User: The target is D-alanyl-D-alanine dipeptidase from Nocardiopsis.

Target sequence: MALEQAFKARQLLTYREGNTLVVNDPYLRQRVDVTCNEAWFCWPSPAGEPKFVDRHSPGDAVDQIIRQYAGIYMEDR

Starting nanobody, numbered sequentially along the chain: QVQLVESGGGSVQAGGSLRLSCAASGYTSSILLMGWFRQAPGKEREGVAALLTDANTTYYADSVKGRFTVSLDNAKNTVYLQMNSLKPEDTALYYCAANRYSSGSYTWNNVFAYWGQGTQVTVSA

In silico complex, binder last:
Amino acid sequence: MALEQAFKARQLLTYREGNTLVVNDPYLRQRVDVTCNEAWFCWPSPAGEPKFVDRHSPGDAVDQIIRQYAGIYMEDR
Amino acid sequence: QVQLVESGGGSVQAGGSLRLSCAASGYTSSILLMGWFRQAPGKEREGVAALLTDANTTYYADSVKGRFTVSLDNAKNTVYLQMNSLKPEDTALYYCAANRYSSGSYTWNNVFAYWGQGTQVTVSA
């Protein structure tokens, strides 16, 4: 819920597939699958390396995903 | 405190299989992430696999995808690494790693706080 709201505040499209929040918005180069446990939001970088942000910082997770996937074309919103 | 003890290493021919185990003891109820790393002589330590323990989500290095499987036995606080189709380049000291909650942002290269002493895997041609 907090993560979904953080994406919504940045006007990025998401939907859920089970325990995964799928970020699939035209501003990103590709779909990003975000999972969460009690500790972290976790997603693969574009190169496939897993990234972790503590679950109490959903805005930081959204900011990193935008920077990693939107590249040089993404404007700060 | 959390202690991690690896086992199951050894020597095997290329194409063979091994299963590594990592038993966690101590304050284990707070562990939310476990993983495997390896270091070959003269190389940097590299991530092999990771598992989010309560979401059961796994990640693998590209070099091992399809050959290695990480899994967890919660009742025993033990993570396993099943290694199939082993190649000489898989020869390394394999480490188990873990963490509990910590605030911040991480990659798998710096998210782990607890480490085992390692178990040797040697794959001969």
């Amino acid at each position: 819920m907090a993560l979904e709201q953080a994406f919504k505040a940045r006007q990025l499209l998401t939907y859920r597939e089970g325990n995964t929040l799928v970020v699939n918005d035209p501003y990103l180069r590709q779909r990003v699958d975000v999972t969460c446990n009690e500790a972290w939001f976790c997603w693969p970088s574009p190169a496939g390396e897993p990234k972790f942000v503590d679950r109490h910082s959903p805005g930081d997770a959204v900011d990193q995903i935008i920077r990693q996937y939107a590249g040089i074309y993404m404007e700060d919103r | 405190q959390v202690q991690l003890v690896e086992s199951g290493g050894g020597s095997v021919q290329a194409g063979g299989s091994l299963r590594l185990s990592c038993a966690a003891s101590g304050y284990t109820s707070s562990i939310l992430l476990m993983g495997w790393f390896r270091q070959a002589p003269g190389k940097e330590r590299e991530g092999v696999a990771a598992l989010l323990t309560d979401a059961n989500t796994t990640y693998y290095a590209d070099s091992v995808k399809g050959r290695f499987t990480v899994s967890l036995d919660n009742a025993k606080n033990t993570v396993y690494l099943q290694m199939n189709s082993l190649k000489p380049e898989d020869t390394a000291l394999y480490y188990c790693a873990a963490n509990r909650y910590s605030s911040g942002s991480y990659t798998w290269n710096n998210v782990f706080a607890y480490w085992g002493q390692g178990t040797q895997v040697t794959v001969s041609a």

All structures and outcomes here come from a prediction model, not from measurements.

How does the nanobody bind after Val111 to Ile, in CDR3?

Expert: It is predicted to bind about as well as the starting design, which remains the parent. Both side chains rest against the target's Trp40 and Phe52, so this aromatic patch seems to accept an extra methyl group without rewarding it.

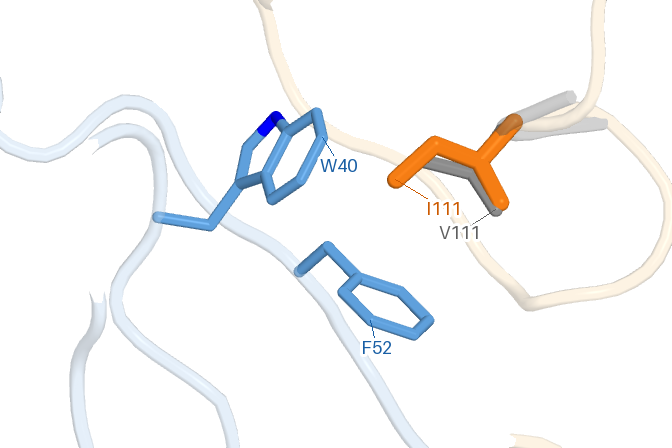
Val111 to Ile beside target Trp40 and Phe52, with the old side chain gray, the new one orange and target residues blue. Throughout, dashed lines are the polar contacts of just the one model drawn; the text follows the consensus of the predictions, so the two can differ.

User: After Tyr101 to Ser, in CDR3, does it bind more or less avidly?

Expert: Less avidly, the model suggests. The tyrosine lies against the target's Ala39, Asp54 and His56 and hydrogen-bonds to that aspartate. Serine keeps no lasting contact, probably because it is too short, and the binder's Gly104 also loses a hydrogen bond to target Asp54.

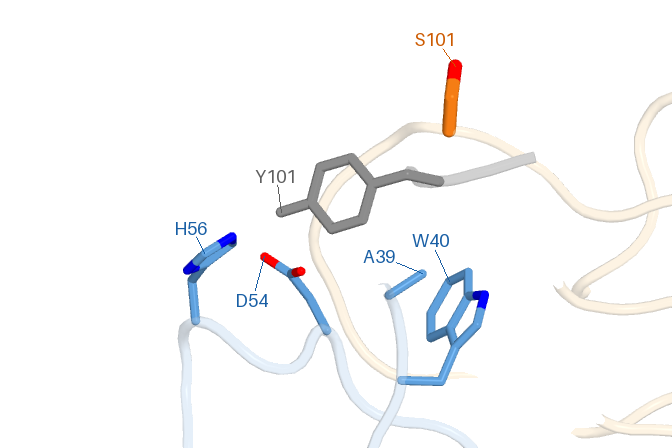
Tyr101 to Ser, with target Ala39, Trp40, Asp54 and His56.

User: Would I regret ordering Leu32 to Ile, Asp54 to Tyr and Ser102 to His, one in each CDR?

Expert: Probably; predicted binding is far worse, and the model cannot place the variant reliably. In the parent, Leu32 and the binder's Asp54 both hydrogen-bond to the target's Asn37 at the start of a loop, while Ser102 only grazes the target. Bulkier residues may disrupt this fit, but no single substitution can be blamed.

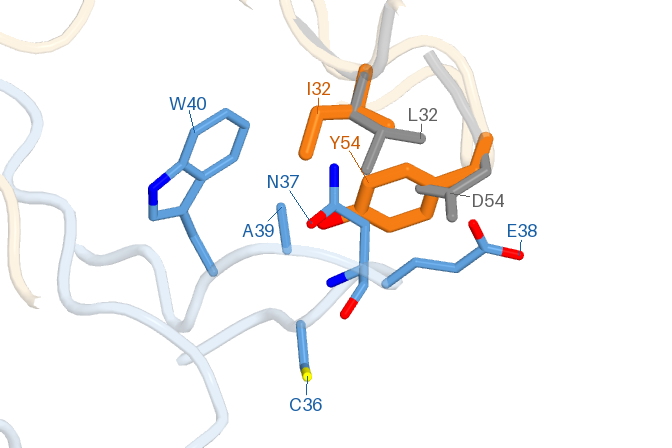
Asp54 to Tyr and Leu32 to Ile, laid onto the parent's pose near target Asn37, Glu38 and Ala39.

User: Does Leu33 to Val, in CDR1, improve recognition of the target?

Expert: Yes, predicted recognition improves, and this becomes the parent. Valine keeps leucine's contacts with the target's Trp40 and Phe52. Nearby, the binder's Leu32 reaches Trp40 but gives up its hold on target Asn37 and Ala39, and Ser105 gains a hydrogen bond to the backbone of target Asp54. The smaller side chain may let the loops settle more comfortably.

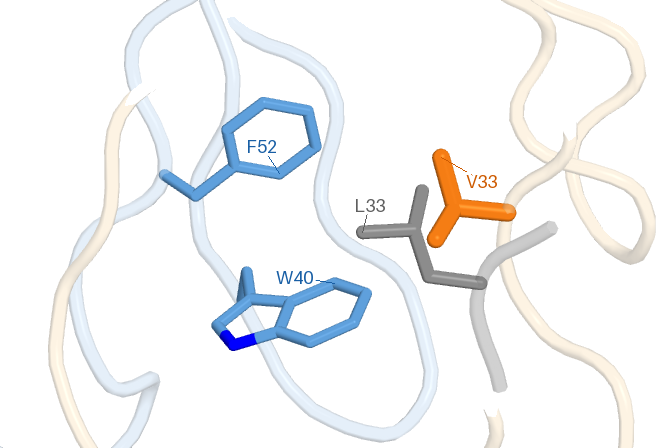
Leu33 to Val against target Trp40 and Phe52.

User: Do Ser103 to Arg, Trp108 to Met and Val111 to Ile, all in CDR3, improve complementarity?

Expert: No, modelled binding is much worse, with no dependable placement. In the parent, Ser103 just brushes target Asp54, Trp108 covers target Glu49 and Pro50, and Val111 meets the aromatic patch. Losing the broad indole ring is a plausible cause, though this round cannot separate the substitutions.

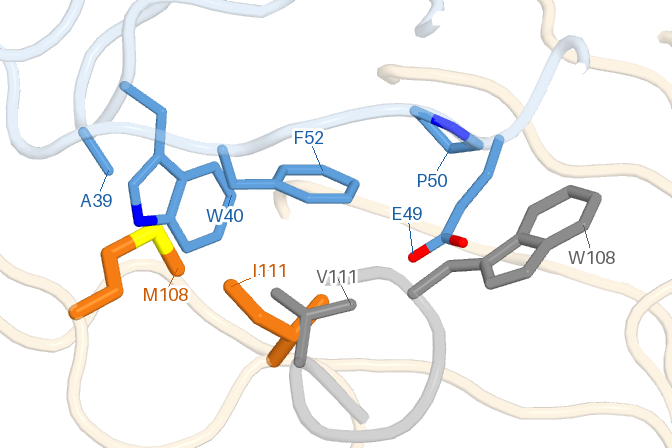
Val111 to Ile and Trp108 to Met, laid onto the parent's pose near target Trp40, Glu49, Pro50 and Phe52.

User: Does Ser105 to Arg, in CDR3, leave binding better or worse?

Expert: Far worse in the prediction, which finds no convincing complex. The serine hydrogen-bonds to the backbone of target Asp54, where CDR3 runs along a target strand. Arginine might seem to suit a nearby aspartate, but there is probably too little room for it.

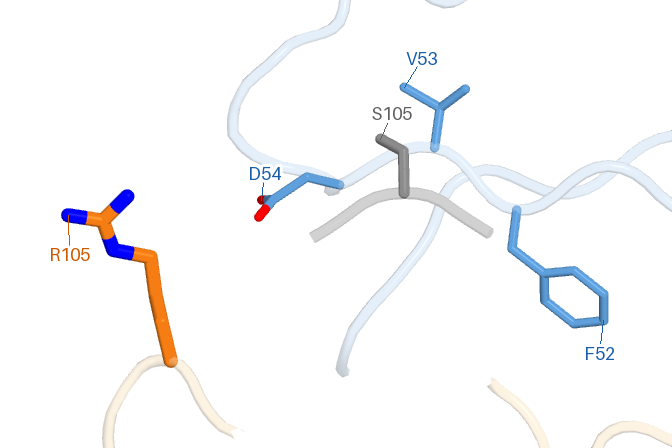
Ser105 to Arg, laid onto the parent's pose beside target Phe52, Val53 and Asp54.

User: How does the Ser102 to Gly variant compare with the parent?

Expert: It is expected to bind more weakly. This CDR3 position keeps its backbone hydrogen bond to target Trp40, but the binder's Gly104 and Ser105 each lose one to target Asp54, and Tyr101 leaves target Glu38. In this parent, glycine's flexibility may loosen the neighboring stretch of loop.

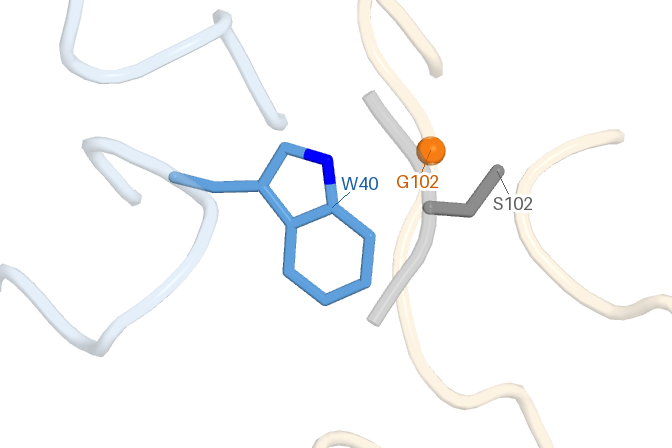
Ser102 to Gly beside target Trp40.

User: With Trp108 to Met alone, is binding more or less avid?

Expert: Much less avid, by the model's estimate, and the binding mode becomes uncertain. Methionine is hydrophobic but offers no flat ring to lay over the target's Glu49 and Pro50. This substitution could by itself account for the earlier loss with the trio that contained it.

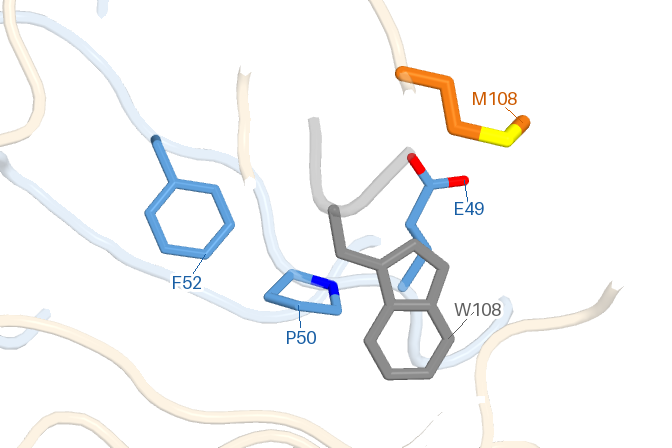
Trp108 to Met, laid onto the parent's pose near target Glu49, Pro50 and Phe52.

User: Are Leu32 to Thr, Ser102 to Gly and Ser103 to Arg something I'd regret ordering together?

Expert: Not really; predicted binding is about unchanged, so the parent stays. Leu32 leans on target Glu38 and Trp40, whereas threonine hydrogen-bonds to Trp40, touches Ala39 and bonds to Asn37 through its backbone. Gly102 and Arg103 only skim the target, and the binder's Ser105 loses its bond to target Asp54. Gains and losses may cancel.

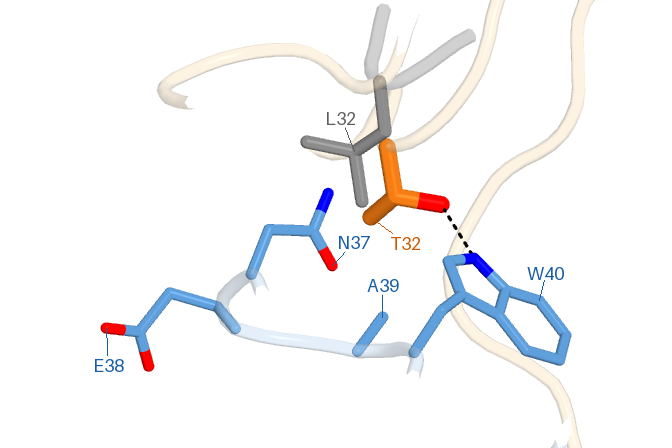
Leu32 to Thr among target Asn37, Glu38, Ala39 and Trp40.

User: Do Tyr101 to Arg, Ser103 to Arg and Trp108 to Met confer better recognition?

Expert: No, predicted recognition is far worse, and the nanobody docks differently. Tyr101's contacts with target Glu38 and Ala39 vanish, and neither arginine finds a stable partner. Met108 leaves target Glu49 and Pro50 and merely grazes Pro44 and Gly48. Since Met108 is so damaging alone, this says little about the arginines.

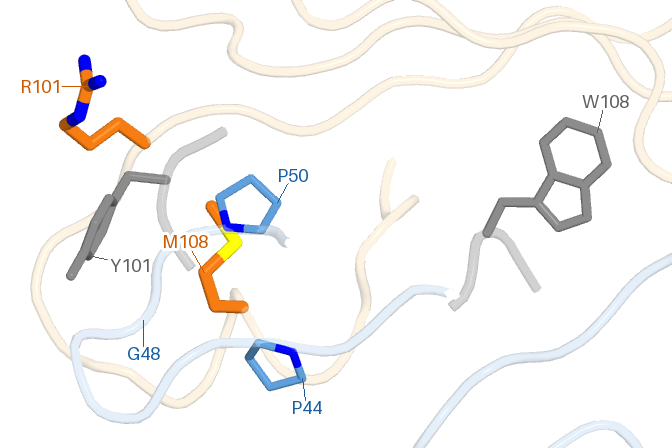
Trp108 to Met and Tyr101 to Arg, with the parent laid onto the new pose near target Pro44, Gly48 and Pro50.

User: Does Trp108 to Tyr improve complementarity?

Expert: No, computed binding worsens greatly, and no trustworthy pose emerges. Tyrosine is aromatic too, so aromaticity alone is not enough. The surface over target Glu49 and Pro50 appears to need the size and shape of tryptophan's double ring.

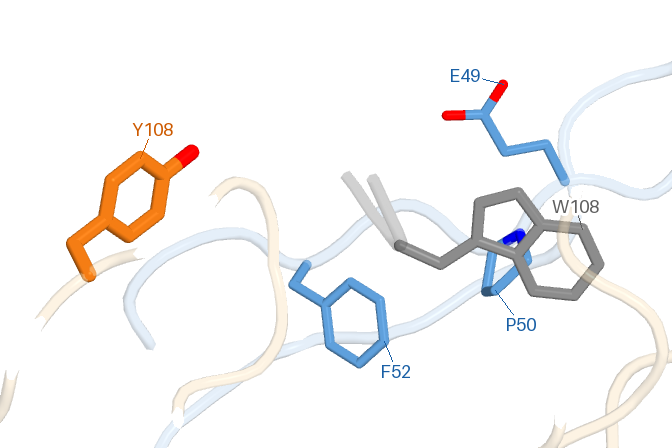
Trp108 to Tyr, laid onto the parent's pose near target Glu49, Pro50 and Phe52.

User: Is binding better or worse with Leu32 to Thr, Thr53 to Val and Ser103 to Arg?

Expert: Better, as predicted, and all three enter the new parent. Thr32 again hydrogen-bonds to target Asn37 and Trp40. Binder position 53, in CDR2, goes from no steady contact to a backbone hydrogen bond with Asn37, and Arg103 forms a salt bridge with target Asp54, which serine only brushed. The earlier neutral trio had Gly102 and lacked Val53, so either difference could matter.

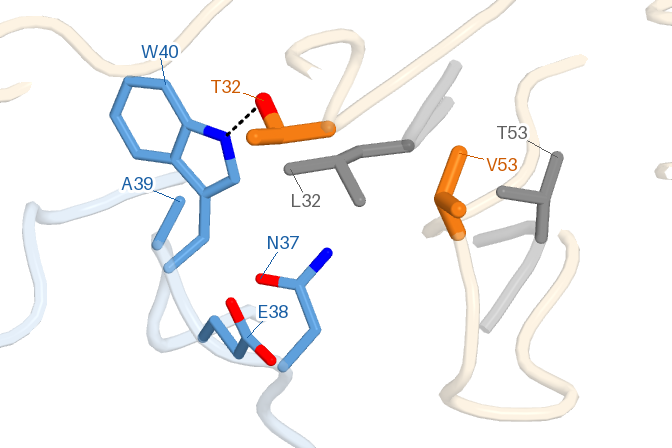
Leu32 to Thr and Thr53 to Val near target Asn37, Glu38, Ala39 and Trp40.

User: Describe binding after Leu52 to Asn, Ser102 to Tyr and Gly104 to Lys.

Expert: It is predicted to be far weaker, with no well-defined complex. The binder's Leu52, in CDR2, nestles against target Cys36, Asn37, Trp40 and Phe52, a largely nonpolar site that should suit asparagine poorly. Gly104 pairs backbone to backbone with target Asp54 and Ser102 lies just beside it, so large side chains could crowd that spot. Any of these could be responsible.

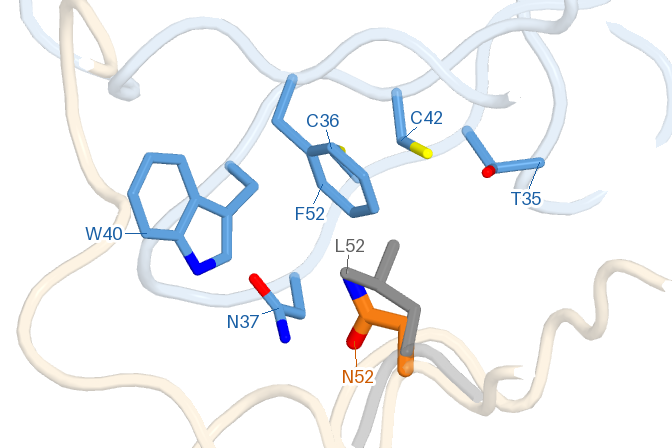
Leu52 to Asn, laid onto the parent's pose among target Cys36, Asn37, Trp40 and Phe52.

User: After Tyr101 to Arg alone, does it bind more or less avidly?

Expert: Apparently neither; modelled binding is about level, and the parent stays. Arginine holds none of tyrosine's contacts with target Ala39, Asp54 and His56, but the binder's Arg103 now reaches His56. That may compensate, an option missing when Ser101 was tried in a design without Arg103.

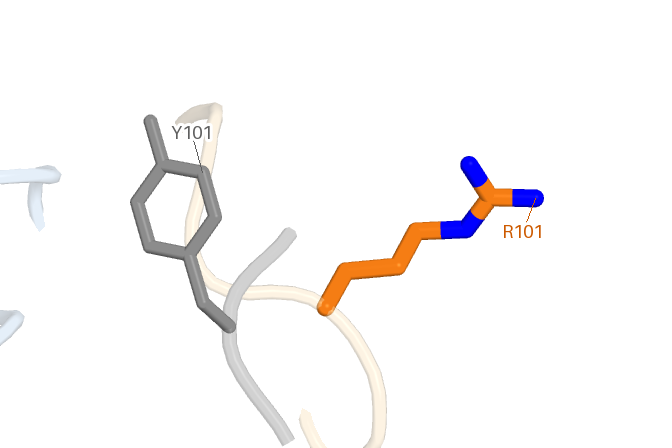
Tyr101 to Arg, with the parent laid onto the new pose and no target residue near enough to draw.

User: Would I regret ordering Val33 to Ile, Thr57 to Ser and Ser105 to Asp?

Expert: Probably; predicted binding drops sharply. Ile33 still meets target Phe52, and Ser57, in CDR2, keeps the hydrogen bond to target Thr35. Asp105 keeps serine's bond to target Gln64 but puts a negative charge near the target's Asp54 and Asp60, and Arg103 loses its salt bridge. Repulsion is a likely explanation, though Asp105 is not tested alone.

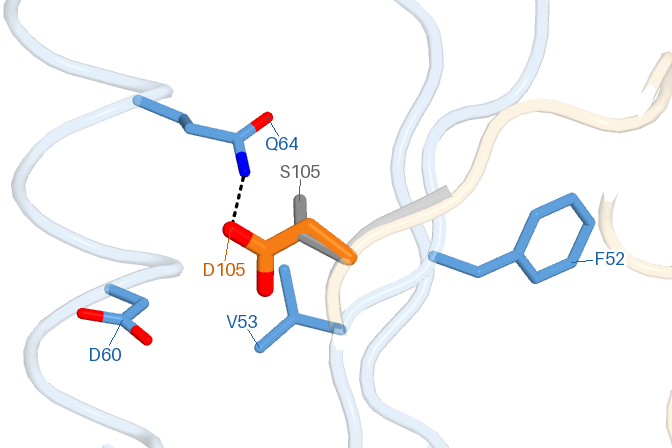
Ser105 to Asp near target Phe52, Val53, Asp60 and Gln64.

User: Does the binder's Leu52 to Phe improve recognition?

Expert: No, recognition is expected to be much worse. The ring keeps leucine's contacts with target Cys36, Asn37 and Trp40 and adds Thr35 and Cys42, but loses the target's Phe52. The contacts alone don't explain so large a drop; perhaps the rigid ring fits the hollow poorly.

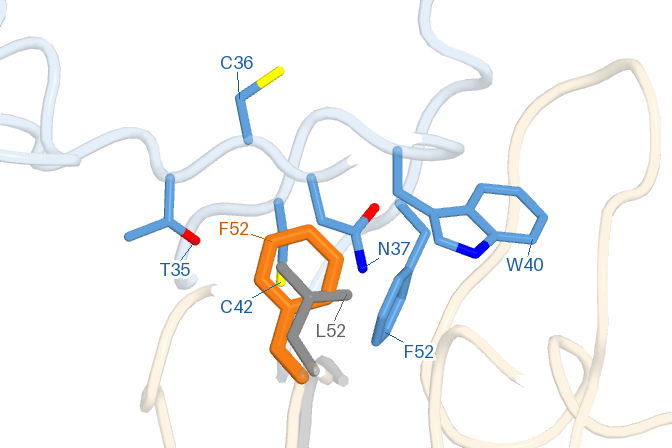
Leu52 to Phe among target Thr35, Cys36, Asn37, Trp40, Cys42 and Phe52.

User: Does Ser102 to Gly improve complementarity in the current parent?

Expert: No, predicted binding is about the same, and the substitution is not kept. Both residues only graze target Trp40 and Asp54, while the binder's Tyr101 shifts from target Asp54 and His56 to Glu38. This time Gly104 and Ser105 keep their hydrogen bonds, which may be why the earlier penalty is absent.

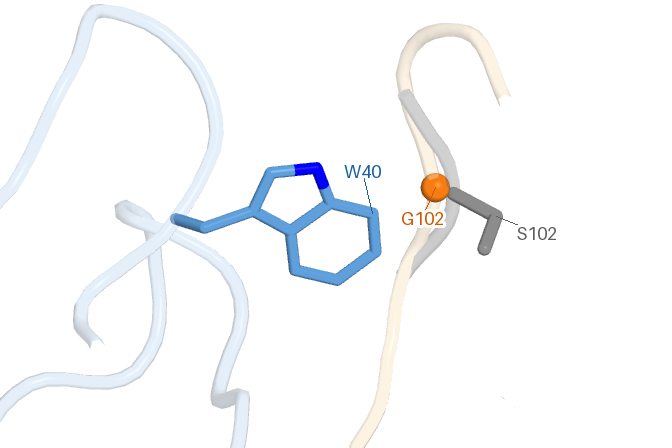
Ser102 to Gly next to target Trp40.

User: Do Tyr101 to Arg, Asn110 to Thr and Val111 to Ile leave binding better or worse?

Expert: Better, according to the model, and all three are kept. Arg101 gives up tyrosine's contacts and just brushes target Trp40, CDR3 position 110 has no steady contact before or after, and Ile111 stays on target Trp40 and Phe52. The binder's Val33 regains Trp40, and Arg103 reaches target His56. Arg101 and Ile111 were each neutral alone, in different parents, so the gain may come from Thr110 or from the combination.

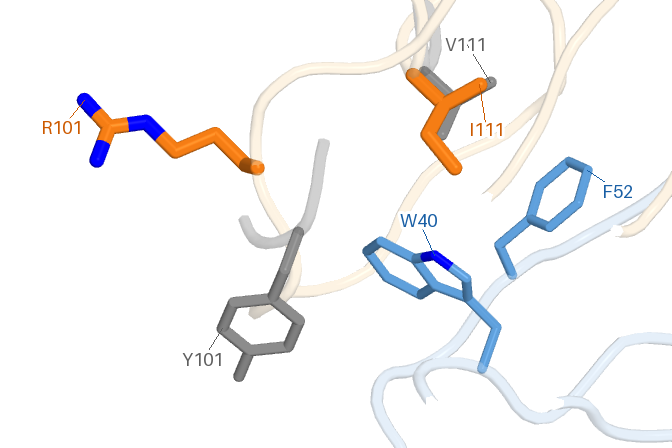
Tyr101 to Arg and Val111 to Ile, with the parent laid onto the new pose near target Trp40 and Phe52.

User: Which design is best overall?

Expert: That last variant, which is predicted to bind far better than the start, with a confidently modelled interface. It carries Leu32 to Thr, Leu33 to Val, Thr53 to Val, Tyr101 to Arg, Ser103 to Arg, Asn110 to Thr and Val111 to Ile.

Final sequence: QVQLVESGGGSVQAGGSLRLSCAASGYTSSITVMGWFRQAPGKEREGVAALLVDANTTYYADSVKGRFTVSLDNAKNTVYLQMNSLKPEDTALYYCAANRRSRGSYTWNTIFAYWGQGTQVTVSA

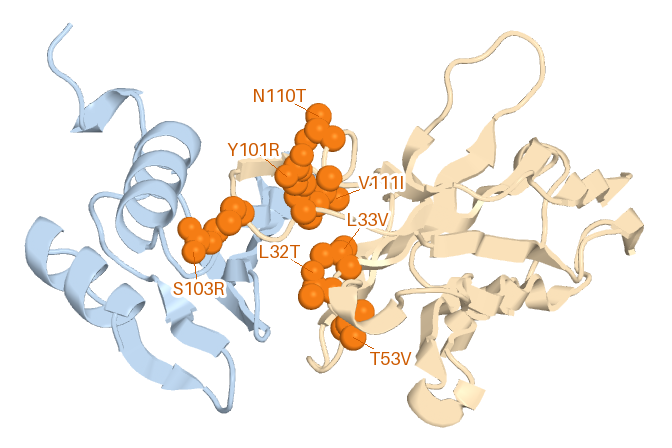
The final complex, with the target pale blue, the binder pale orange and side chains that differ from the start as orange spheres.

User: What does this target want from a binder?

Expert: The predictions favor moderately sized aliphatic side chains against the target's Trp40 and Phe52: valine at binder position 33, leucine at 52, and valine or isoleucine at 111. At the target's Asn37 loop, they favor backbone hydrogen bonds from binder positions 32 and 53, with Thr32 also bonding to Trp40. Alongside, the binder's Thr57 bonds to target Thr35, and Tyr59 covers target Cys42 and Pro50.

In CDR3, the backbones of Gly104, Tyr106 and Trp108 pair with the target's Asp54, Phe52 and Pro50. The predictions favor tryptophan at 108, a small neutral serine at 105, and arginine at 103, near target Asp54 and His56. With Arg103 present, position 101 accepts tyrosine or arginine.

They argue against methionine or tyrosine at binder position 108, phenylalanine at 52 and arginine at 105, and less directly against aspartate at 105. Serine at 101 and glycine at 102 bring no predicted benefit and can weaken modelled binding.